# Mutating a nanobody against a Chitinophaga DUF7878 domain-containing protein

Target, the DUF7878 domain-containing protein: MVKITFQITDTPTADTGLDALAYMEGDMQIHLHNTLFVSLPRTLLLDFAGFAQRWLDNHETSPSAYLPMNQEEAVLSIEKAGAGHYRITAANAEKGDFPPVKEEHVAEAFAKFLDELEKELRK

Starting nanobody, numbered sequentially like the target: EVQLVESGGGLVQPGGSLRLSCVGSGRDSRMDLAGWYRQAPGQEPEFLARILLLDGTNYADSVKGRFTISRDLAKSTVYLQMDYLKPEDTAVYYCNAYMLSIGRLAWGQGTQVTVSS

Modelled complex:
């Protein structure tokens, strides 16, 4: 099971132009198997949306790493770990055992992130 | 490098219609989010409409019900349908777009719309 949550630091208004949205930040949390795996504070949400969309478009290609445009190191990696399973790693991951997750759970979490982000921007 | 080019502006009588196009060219020109803006001489730029990643839309109150944003991702094109045009709509109209694949925002150069008898 994979769950991605976020809280936008400053919620944009309906009349906010795209230039303001490009720099929009949020605090993100990723839970694996109902346990907090990593917190990603001050994340550029459209930048992460790009990573999520690229994975959804081509999830047959592995490994995938999220390198925020304002950083020098990947903060999150997704690597194939057997048929239909992926291992998620992160630089600042919580201590603990986080077994591989199913492909469909990663896809569902990314799709839900994009949907929730759009719902927030439509407000 | 992505370049955006607006077209479809011109002279139209009050009550008329125009359809503006904003075409992206270059590699990675998929316009995942896009917006339209206008600026009349001596005025601040005004946001008009945006289309979001999953086709959600927002409009400024000044154009709601008269203007419609849409896009064709396969053609790298965003449209602004403008109906019931008024002299107050006279301005230079600009588009922008955010391409998720490259994390970049691009602007067009503008197209003039003049609404006059």
């Amino acid at each position: 099971m994979v769950k991605i949550t976020f809280q936008i630091t400053d919620t944009p208004t309906a009349d906010t132009g795209l230039d303001a949205l490009a720099y929009m930040e949020g605090d993100m949390q990723i839970h694996l198997h109902n346990t907090l795996f990593v917190s990603l504070p001050r994340t550029l949400l459209l930048d992460f949306a790009g990573f999520a969309q690229r994975w959804l478009d081509n999830h047959e290609t592995s490994p995938s790493a999220y390198l925020p445009m304002n950083q020098e190191e990947a903060v999150l990696s997704i690597e194939k770990a057997g048929a239909g399973h992926y291992r998620i790693t992160a630089a600042n991951a919580e201590k603990g055992d986080f077994p591989p997750v199913k492909e469909e759970h990663v896809a569902e979490a990314f799709a839900k992130f994009l949907d929730e982000l759009e719902k927030e921007l439509r407000k | 490098e992505v370049q955006l080019v607006e077209s479809g502006g011109g002279l139209v009588q009050p009550g008329g219609s125009l359809r503006l196009s904003c075409v992206g060219s270059g590699r990675d020109s998929r316009m995942d989010l896009a917006g339209w803006y206008r600026q009349a001489p001596g005025q601040e730029p005004e946001f008009l409409a945006r289309i979001l990643l999953l086709d959600g839309t927002n409009y400024a109150d000044s154009v709601k019900g008269r203007f419609t944003i849409s896009r064709d991702l396969a053609k790298s094109t965003v449209y602004l349908q403008m109906d019931y045009l008024k002299p107050e709509d006279t301005a230079v109209y600009y588009c922008n777009a955010y391409m998720l694949s490259i994390g970049r925002l691009a602007w067009g150069q503008g197209t003039q719309v003049t609404v006059s008898s």

All structures here, and all gains, losses and ties in binding, were computed rather than measured.

## Gly35 to Tyr and Leu100 to Gly

With Gly35 to Tyr in the binder's CDR1 and Leu100 to Gly in CDR3, predicted binding was reduced. The tyrosine reached target Gly17, Leu18 and Leu21 and hydrogen-bonded to the Thr16 backbone, but binder Tyr37 and Phe47 lost their hold nearby. Glycine gave up the leucine's contacts with target Ala49, Gly50 and Gln53. Either crowding or lost packing could have been responsible.

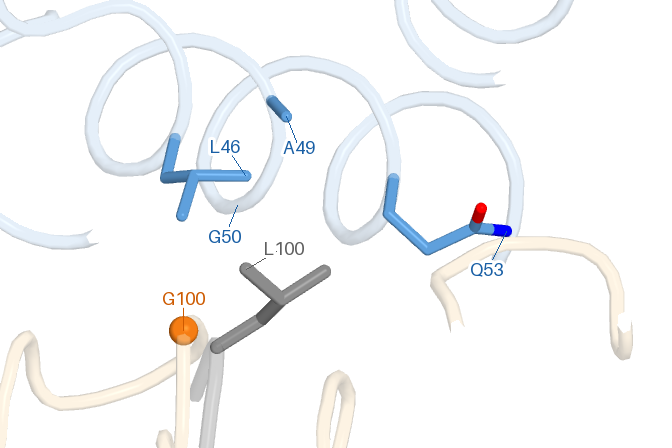
Leu100 to Gly beside target Leu46, Ala49, Gly50 and Gln53, with the old side chain gray, the new orange and target residues blue. Only one of the repeated predictions is pictured each time, with dashes for its possible hydrogen bonds; the discussion ignores those that don't recur across predictions.

## Leu54 to Asn and Asn96 to Tyr

The variant combining Leu54 to Asn (CDR2) and Asn96 to Tyr (CDR3) came out far behind in the prediction. Leu54 had rested against target Asp115 and Glu118, and Asn96 against target Leu18. The variant could not be placed reliably, so the effects of added polarity and added bulk remained unresolved.

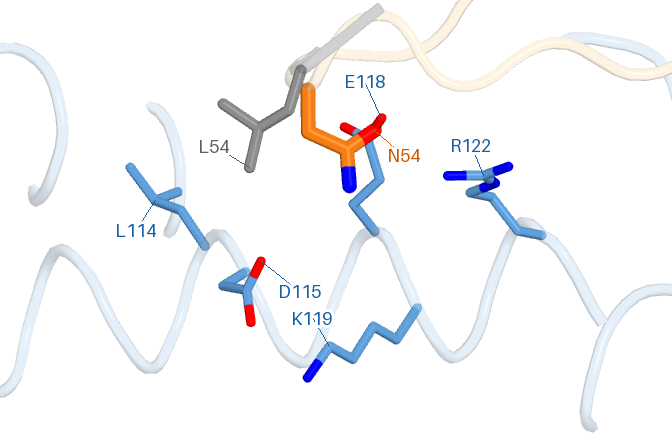
Leu54 to Asn, overlaid on the earlier pose, near target Leu114, Asp115 and Glu118.

## Ala34 to Leu, Asn58 to Ala and Tyr98 to His

Predicted binding was greatly reduced by Ala34 to Leu (CDR1), Asn58 to Ala (CDR2) and Tyr98 to His (CDR3). Ala34 had only grazed target Leu18, whereas Asn58 had hydrogen-bonded to the target's Arg122 backbone and Tyr98 had covered its Ala22 and Leu46. Alanine cannot form that side-chain bond, and histidine offers less nonpolar surface, but no dependable structure showed which mattered.

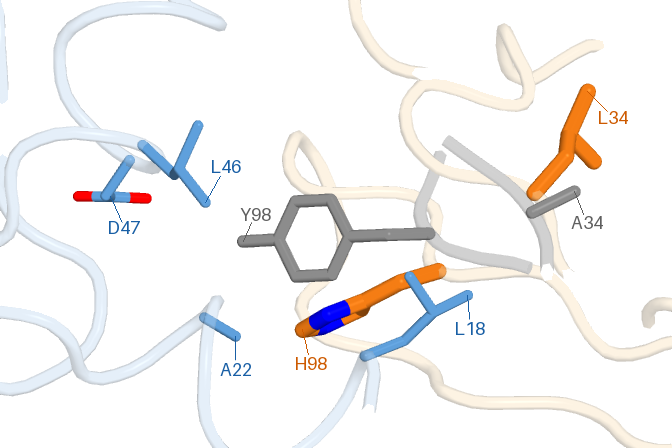
Tyr98 to His and Ala34 to Leu near target Leu18, Ala22 and Leu46.

## Arg30 to Tyr, Leu52 to Phe and Tyr98 to Asp

Together, Arg30 to Tyr (CDR1), Leu52 to Phe (CDR2) and Tyr98 to Asp (CDR3) fell far behind in the prediction. Arg30 had been peripheral, while Leu52 had nestled against target Glu118, Leu121 and Arg122. Phenylalanine may have been too large there, or aspartate unsuited to target Ala22 and Leu46. The binding mode was too uncertain to tell.

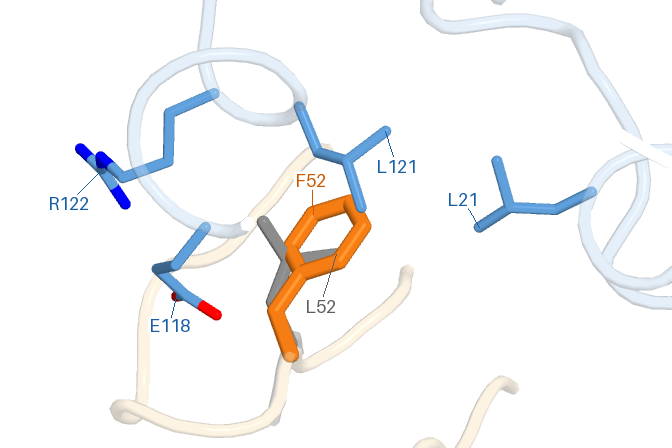
Leu52 to Phe among target Leu21, Glu118, Leu121 and Arg122.

## Asp55 to Gln and Ala97 to Trp

Asp55 to Gln (CDR2) with Ala97 to Trp (CDR3) sharply reduced predicted binding. Position 55 kept its backbone hydrogen bond to target Glu118, and tryptophan, like alanine, hardly met target Leu18. Binder Arg50 lost a bond to the target's Leu121 backbone, but the contacts did little to explain so large a drop.

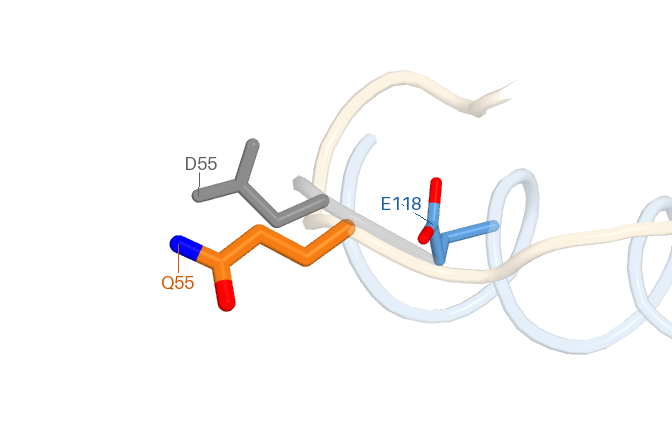
Asp55 to Gln beside target Glu118.

## Asp55 to Gly and Ser101 to Lys

A variant carrying Asp55 to Gly (CDR2) and Ser101 to Lys (CDR3) came out ahead in the prediction and became the working design. Serine had just brushed target Arg54. Lysine lay along target Gln53 and Arg54, bonded to Arg54 through its backbone and formed a salt bridge with Asp57. Glycine kept the backbone bond to target Glu118 while removing a negative charge near it. Either mutation could have helped.

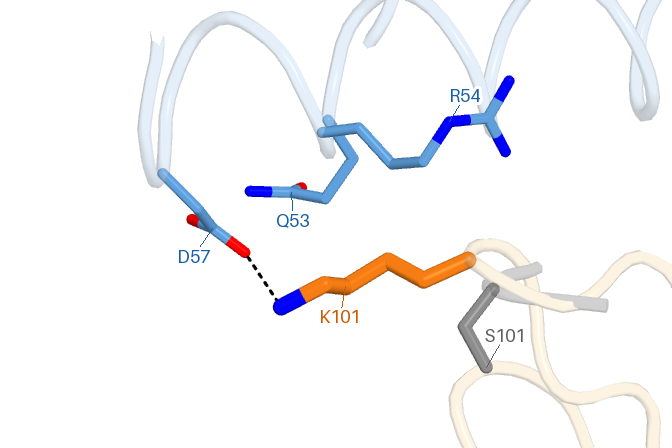
Ser101 to Lys with target Gln53, Arg54 and Asp57.

## Leu33 to Ile, Gly103 to Ser and Leu105 to Thr

Predicted binding improved with Leu33 to Ile in CDR1 plus Gly103 to Ser and Leu105 to Thr in CDR3, and all were carried forward. Isoleucine preserved the nonpolar contacts with target Leu18 and Leu46. Serine added a hydrogen bond to target Asp47, and threonine added one to target Asp19 while still touching Leu18. Pairing hydroxyls with carboxylates plausibly contributed, though no mutation was tested alone.

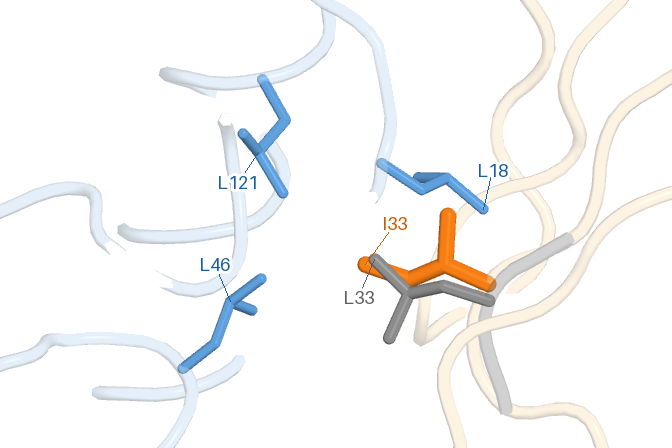
Leu33 to Ile near target Leu18, Leu46 and Leu121.

## Leu53 to Arg and Gly56 to Ser

The CDR2 pair Leu53 to Arg and Gly56 to Ser came out behind the working design in the prediction. Arginine gained a salt bridge with target Asp115 and touched Leu114, but left Leu117. Serine met target Arg122 and lost glycine's backbone bond to Glu118. The new charge pair apparently did not offset the losses.

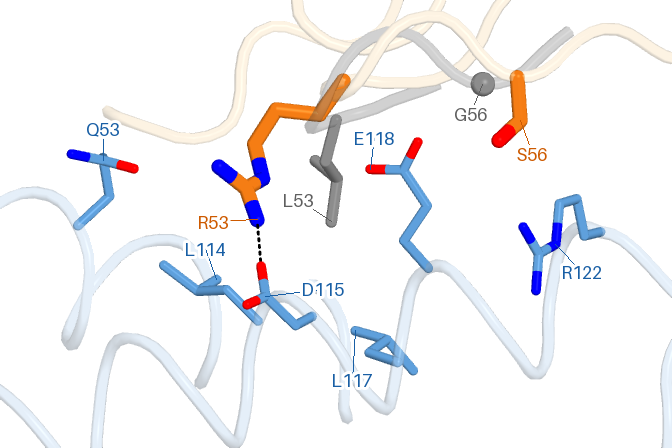
Leu53 to Arg and Gly56 to Ser near target Leu114, Asp115, Leu117, Glu118 and Arg122.

## Arg30 to Ile and Tyr98 to His

Arg30 to Ile (CDR1) and Tyr98 to His (CDR3) together reduced predicted binding. Position 30 went from a marginal contact with target Asp57 to no lasting one. Histidine only skimmed target Ala22 and Leu46, and binder Thr105 lost its bond to target Asp19. As with the earlier replacements of Tyr98, this suggested a need for the larger ring, without isolating it.

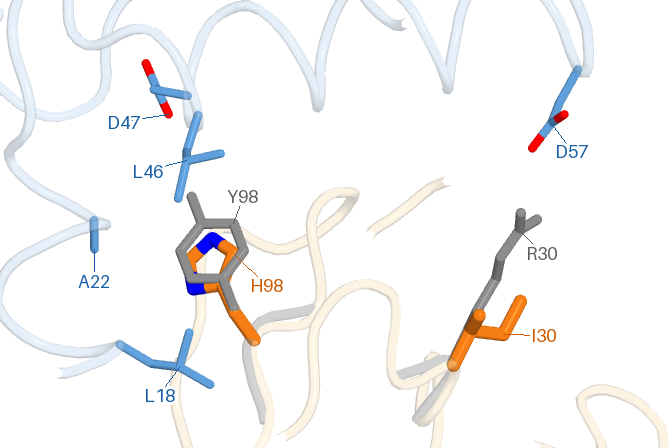
Tyr98 to His and Arg30 to Ile near target Ala22, Leu46 and Asp57.

## Lys101 to Arg

Lys101 to Arg, in CDR3, left predicted binding essentially unchanged, and lysine stayed. Both residues made the backbone bond to target Arg54. Arginine also paired with target Asp57, a salt bridge that lysine made in some models but not others. Either long, positive side chain seemed acceptable.

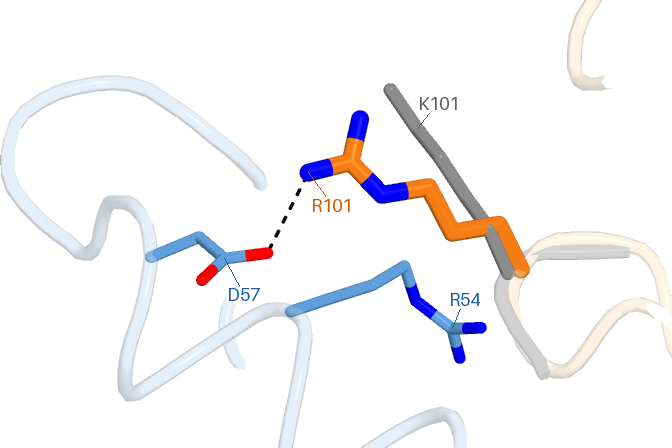
Lys101 to Arg beside target Arg54 and Asp57.

## Leu53 to His

On its own, Leu53 to His in CDR2 improved predicted binding, and the working design took it on. Histidine retained leucine's contact with target Leu117 and backbone bond to Glu118. It also lay against target Leu114 and Glu118 and hydrogen-bonded to the Leu114 backbone. A compact ring able both to pack and to bond probably suited this helix.

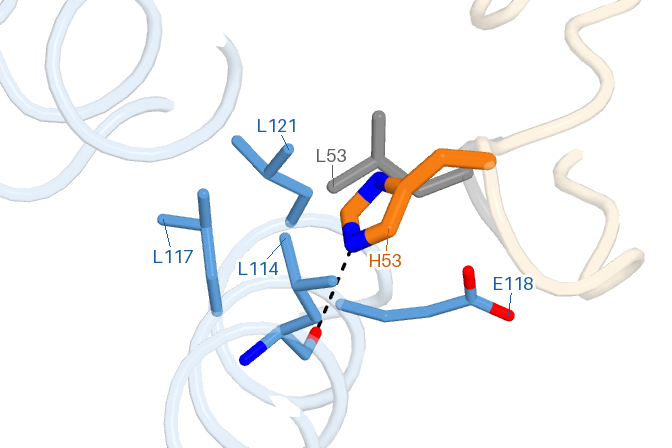
Leu53 to His against target Leu114, Leu117 and Glu118.

## Gly55 to Leu

In the prediction, the CDR2 mutation Gly55 to Leu came out behind. Position 55 regained a backbone bond to target Glu118, but binder His53 lost its bond to target Leu114 and its packing against Leu117 and Glu118, bonding to target Gln53 instead. Glycine may have allowed a loop shape that larger residues disfavored, consistent with the aspartate and glutamine results.

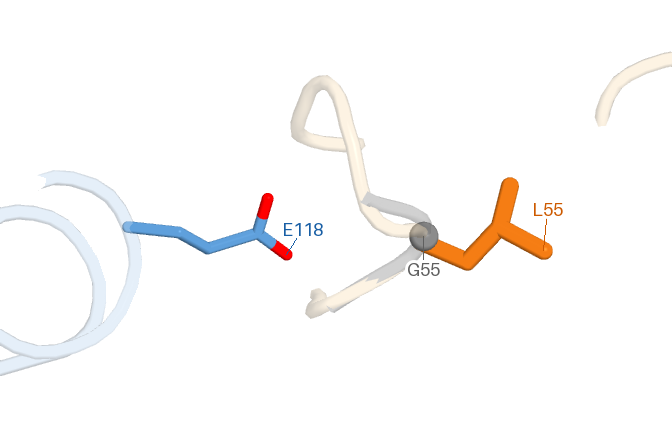
Gly55 to Leu beside target Glu118.

## Asn58 to Asp and Thr105 to Leu

Predicted binding was reduced when Asn58 to Asp (CDR2) accompanied Thr105 to Leu (CDR3). Aspartate traded a bond to the target's Leu121 backbone for a salt bridge with its Arg122. Leucine still touched target Leu18 and Asp19 but had no hydroxyl for bonding. Binder Arg50 also shifted from the target's Ala14 and Thr16 backbone to that of Leu121, so the loss had several possible sources.

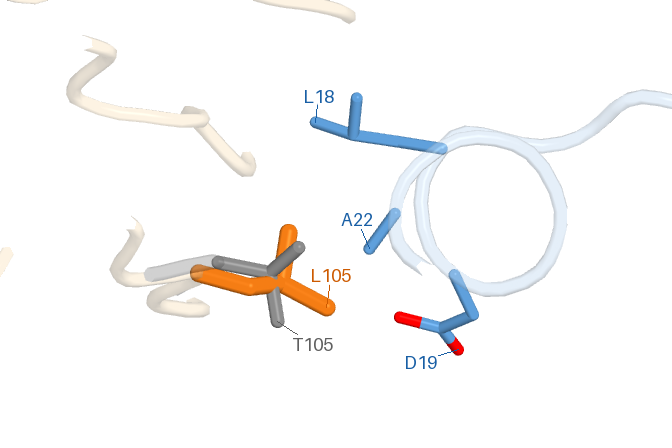
Thr105 to Leu near target Leu18, Asp19 and Ala22.

## Arg50 to Tyr, Gly56 to Glu and Tyr98 to Gln

The combination of Arg50 to Tyr and Gly56 to Glu in CDR2 with Tyr98 to Gln in CDR3 came out far behind in the prediction. Arg50 had bonded to the backbone of target Ala14 and Thr16, Gly56 to target Glu118, and Tyr98 had covered target Ala22 and Leu46. No trustworthy complex emerged. Repulsion between the new glutamate and Glu118 was one possible cause among several.

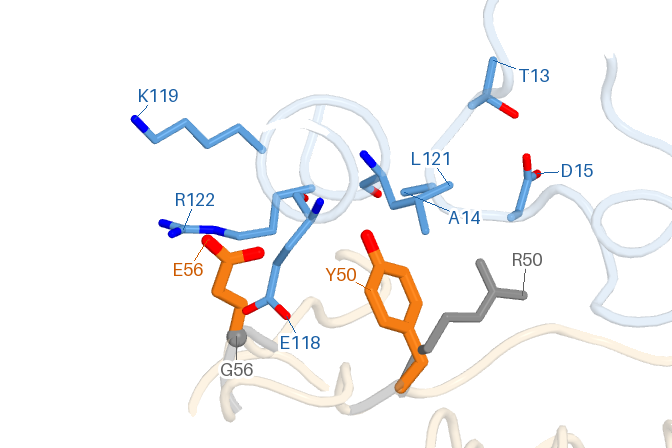
Arg50 to Tyr and Gly56 to Glu, overlaid on the earlier pose, near target Ala14, Asp15, Glu118 and Arg122.

## His53 to Gly

His53 to Gly in CDR2 greatly reduced predicted binding. The backbone bond to target Glu118 survived, but the ring's contacts with target Leu114, Leu117 and Glu118 vanished, and binder Leu54 also let go of Leu114. The side chain itself therefore appeared to support this part of the interface.

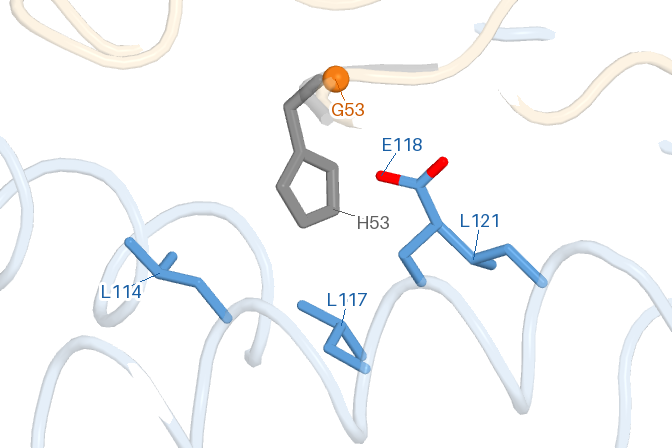
His53 to Gly near target Leu114, Leu117 and Glu118.

## Arg50 to Lys

With Arg50 to Lys in CDR2, predicted binding was about the same, and arginine was kept. Lysine held the bond to the target's Ala14 backbone but lacked arginine's bond to Thr16 and contact with Leu18. Those extra contacts seemed dispensable when a long, positive hydrogen-bond donor remained.

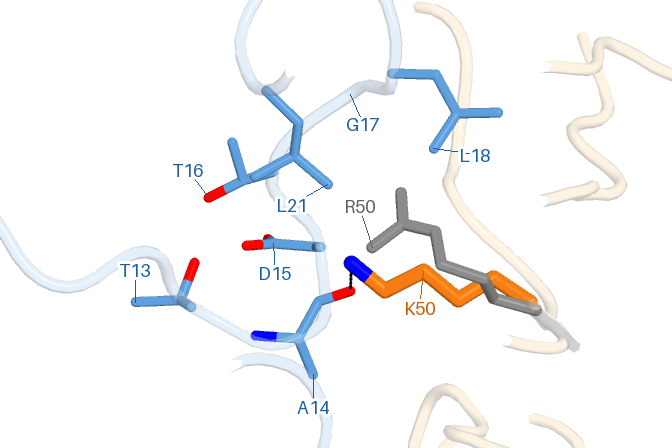
Arg50 to Lys beside target Ala14, Thr16 and Leu18.

## The final design

The best design carried Leu33 to Ile, Leu53 to His, Asp55 to Gly, Ser101 to Lys, Gly103 to Ser and Leu105 to Thr. It came out far ahead of the start in the prediction, with a confidently modelled interface.

Final sequence: EVQLVESGGGLVQPGGSLRLSCVGSGRDSRMDIAGWYRQAPGQEPEFLARILHLGGTNYADSVKGRFTISRDLAKSTVYLQMDYLKPEDTAVYYCNAYMLKISRTAWGQGTQVTVSS

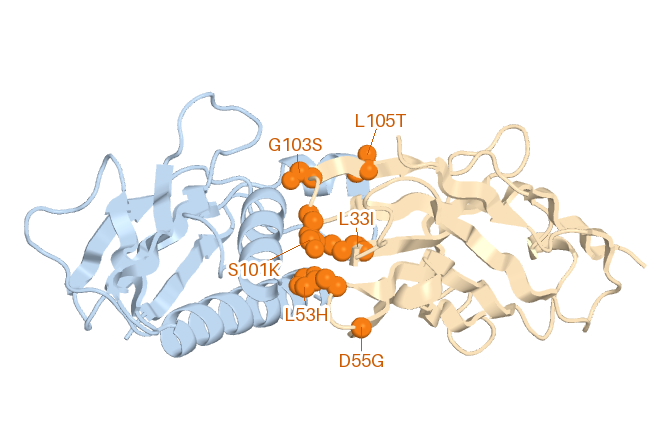
The final complex, with the target pale blue, the binder pale orange and the mutated side chains as orange spheres.

## What this target wants from a binder

Along the target helix from Leu114 to Arg122, the predictions favored binder His53, the clearest single gain, flanked by Leu52 and Leu54 and followed by glycines at 55 and 56. Over target Leu18, Ala22 and Leu46, they favored nonpolar cover from binder Ile33 and Tyr98.

Around these patches, the favored designs offered binder Arg or Lys at 50 to the target's Ala14 backbone, and Lys or Arg at 101 to target Asp57. Small hydroxyl residues at binder 103 and 105 met target Asp47 and Asp19, although their benefit was seen only in combination.

The predictions argued against removing the side chain at binder 53 or putting leucine at 55. Smaller, polar replacements for Tyr98 also fared poorly, always alongside other mutations. A new salt bridge was no guarantee of better predicted binding when existing packing or hydrogen bonds were lost with it.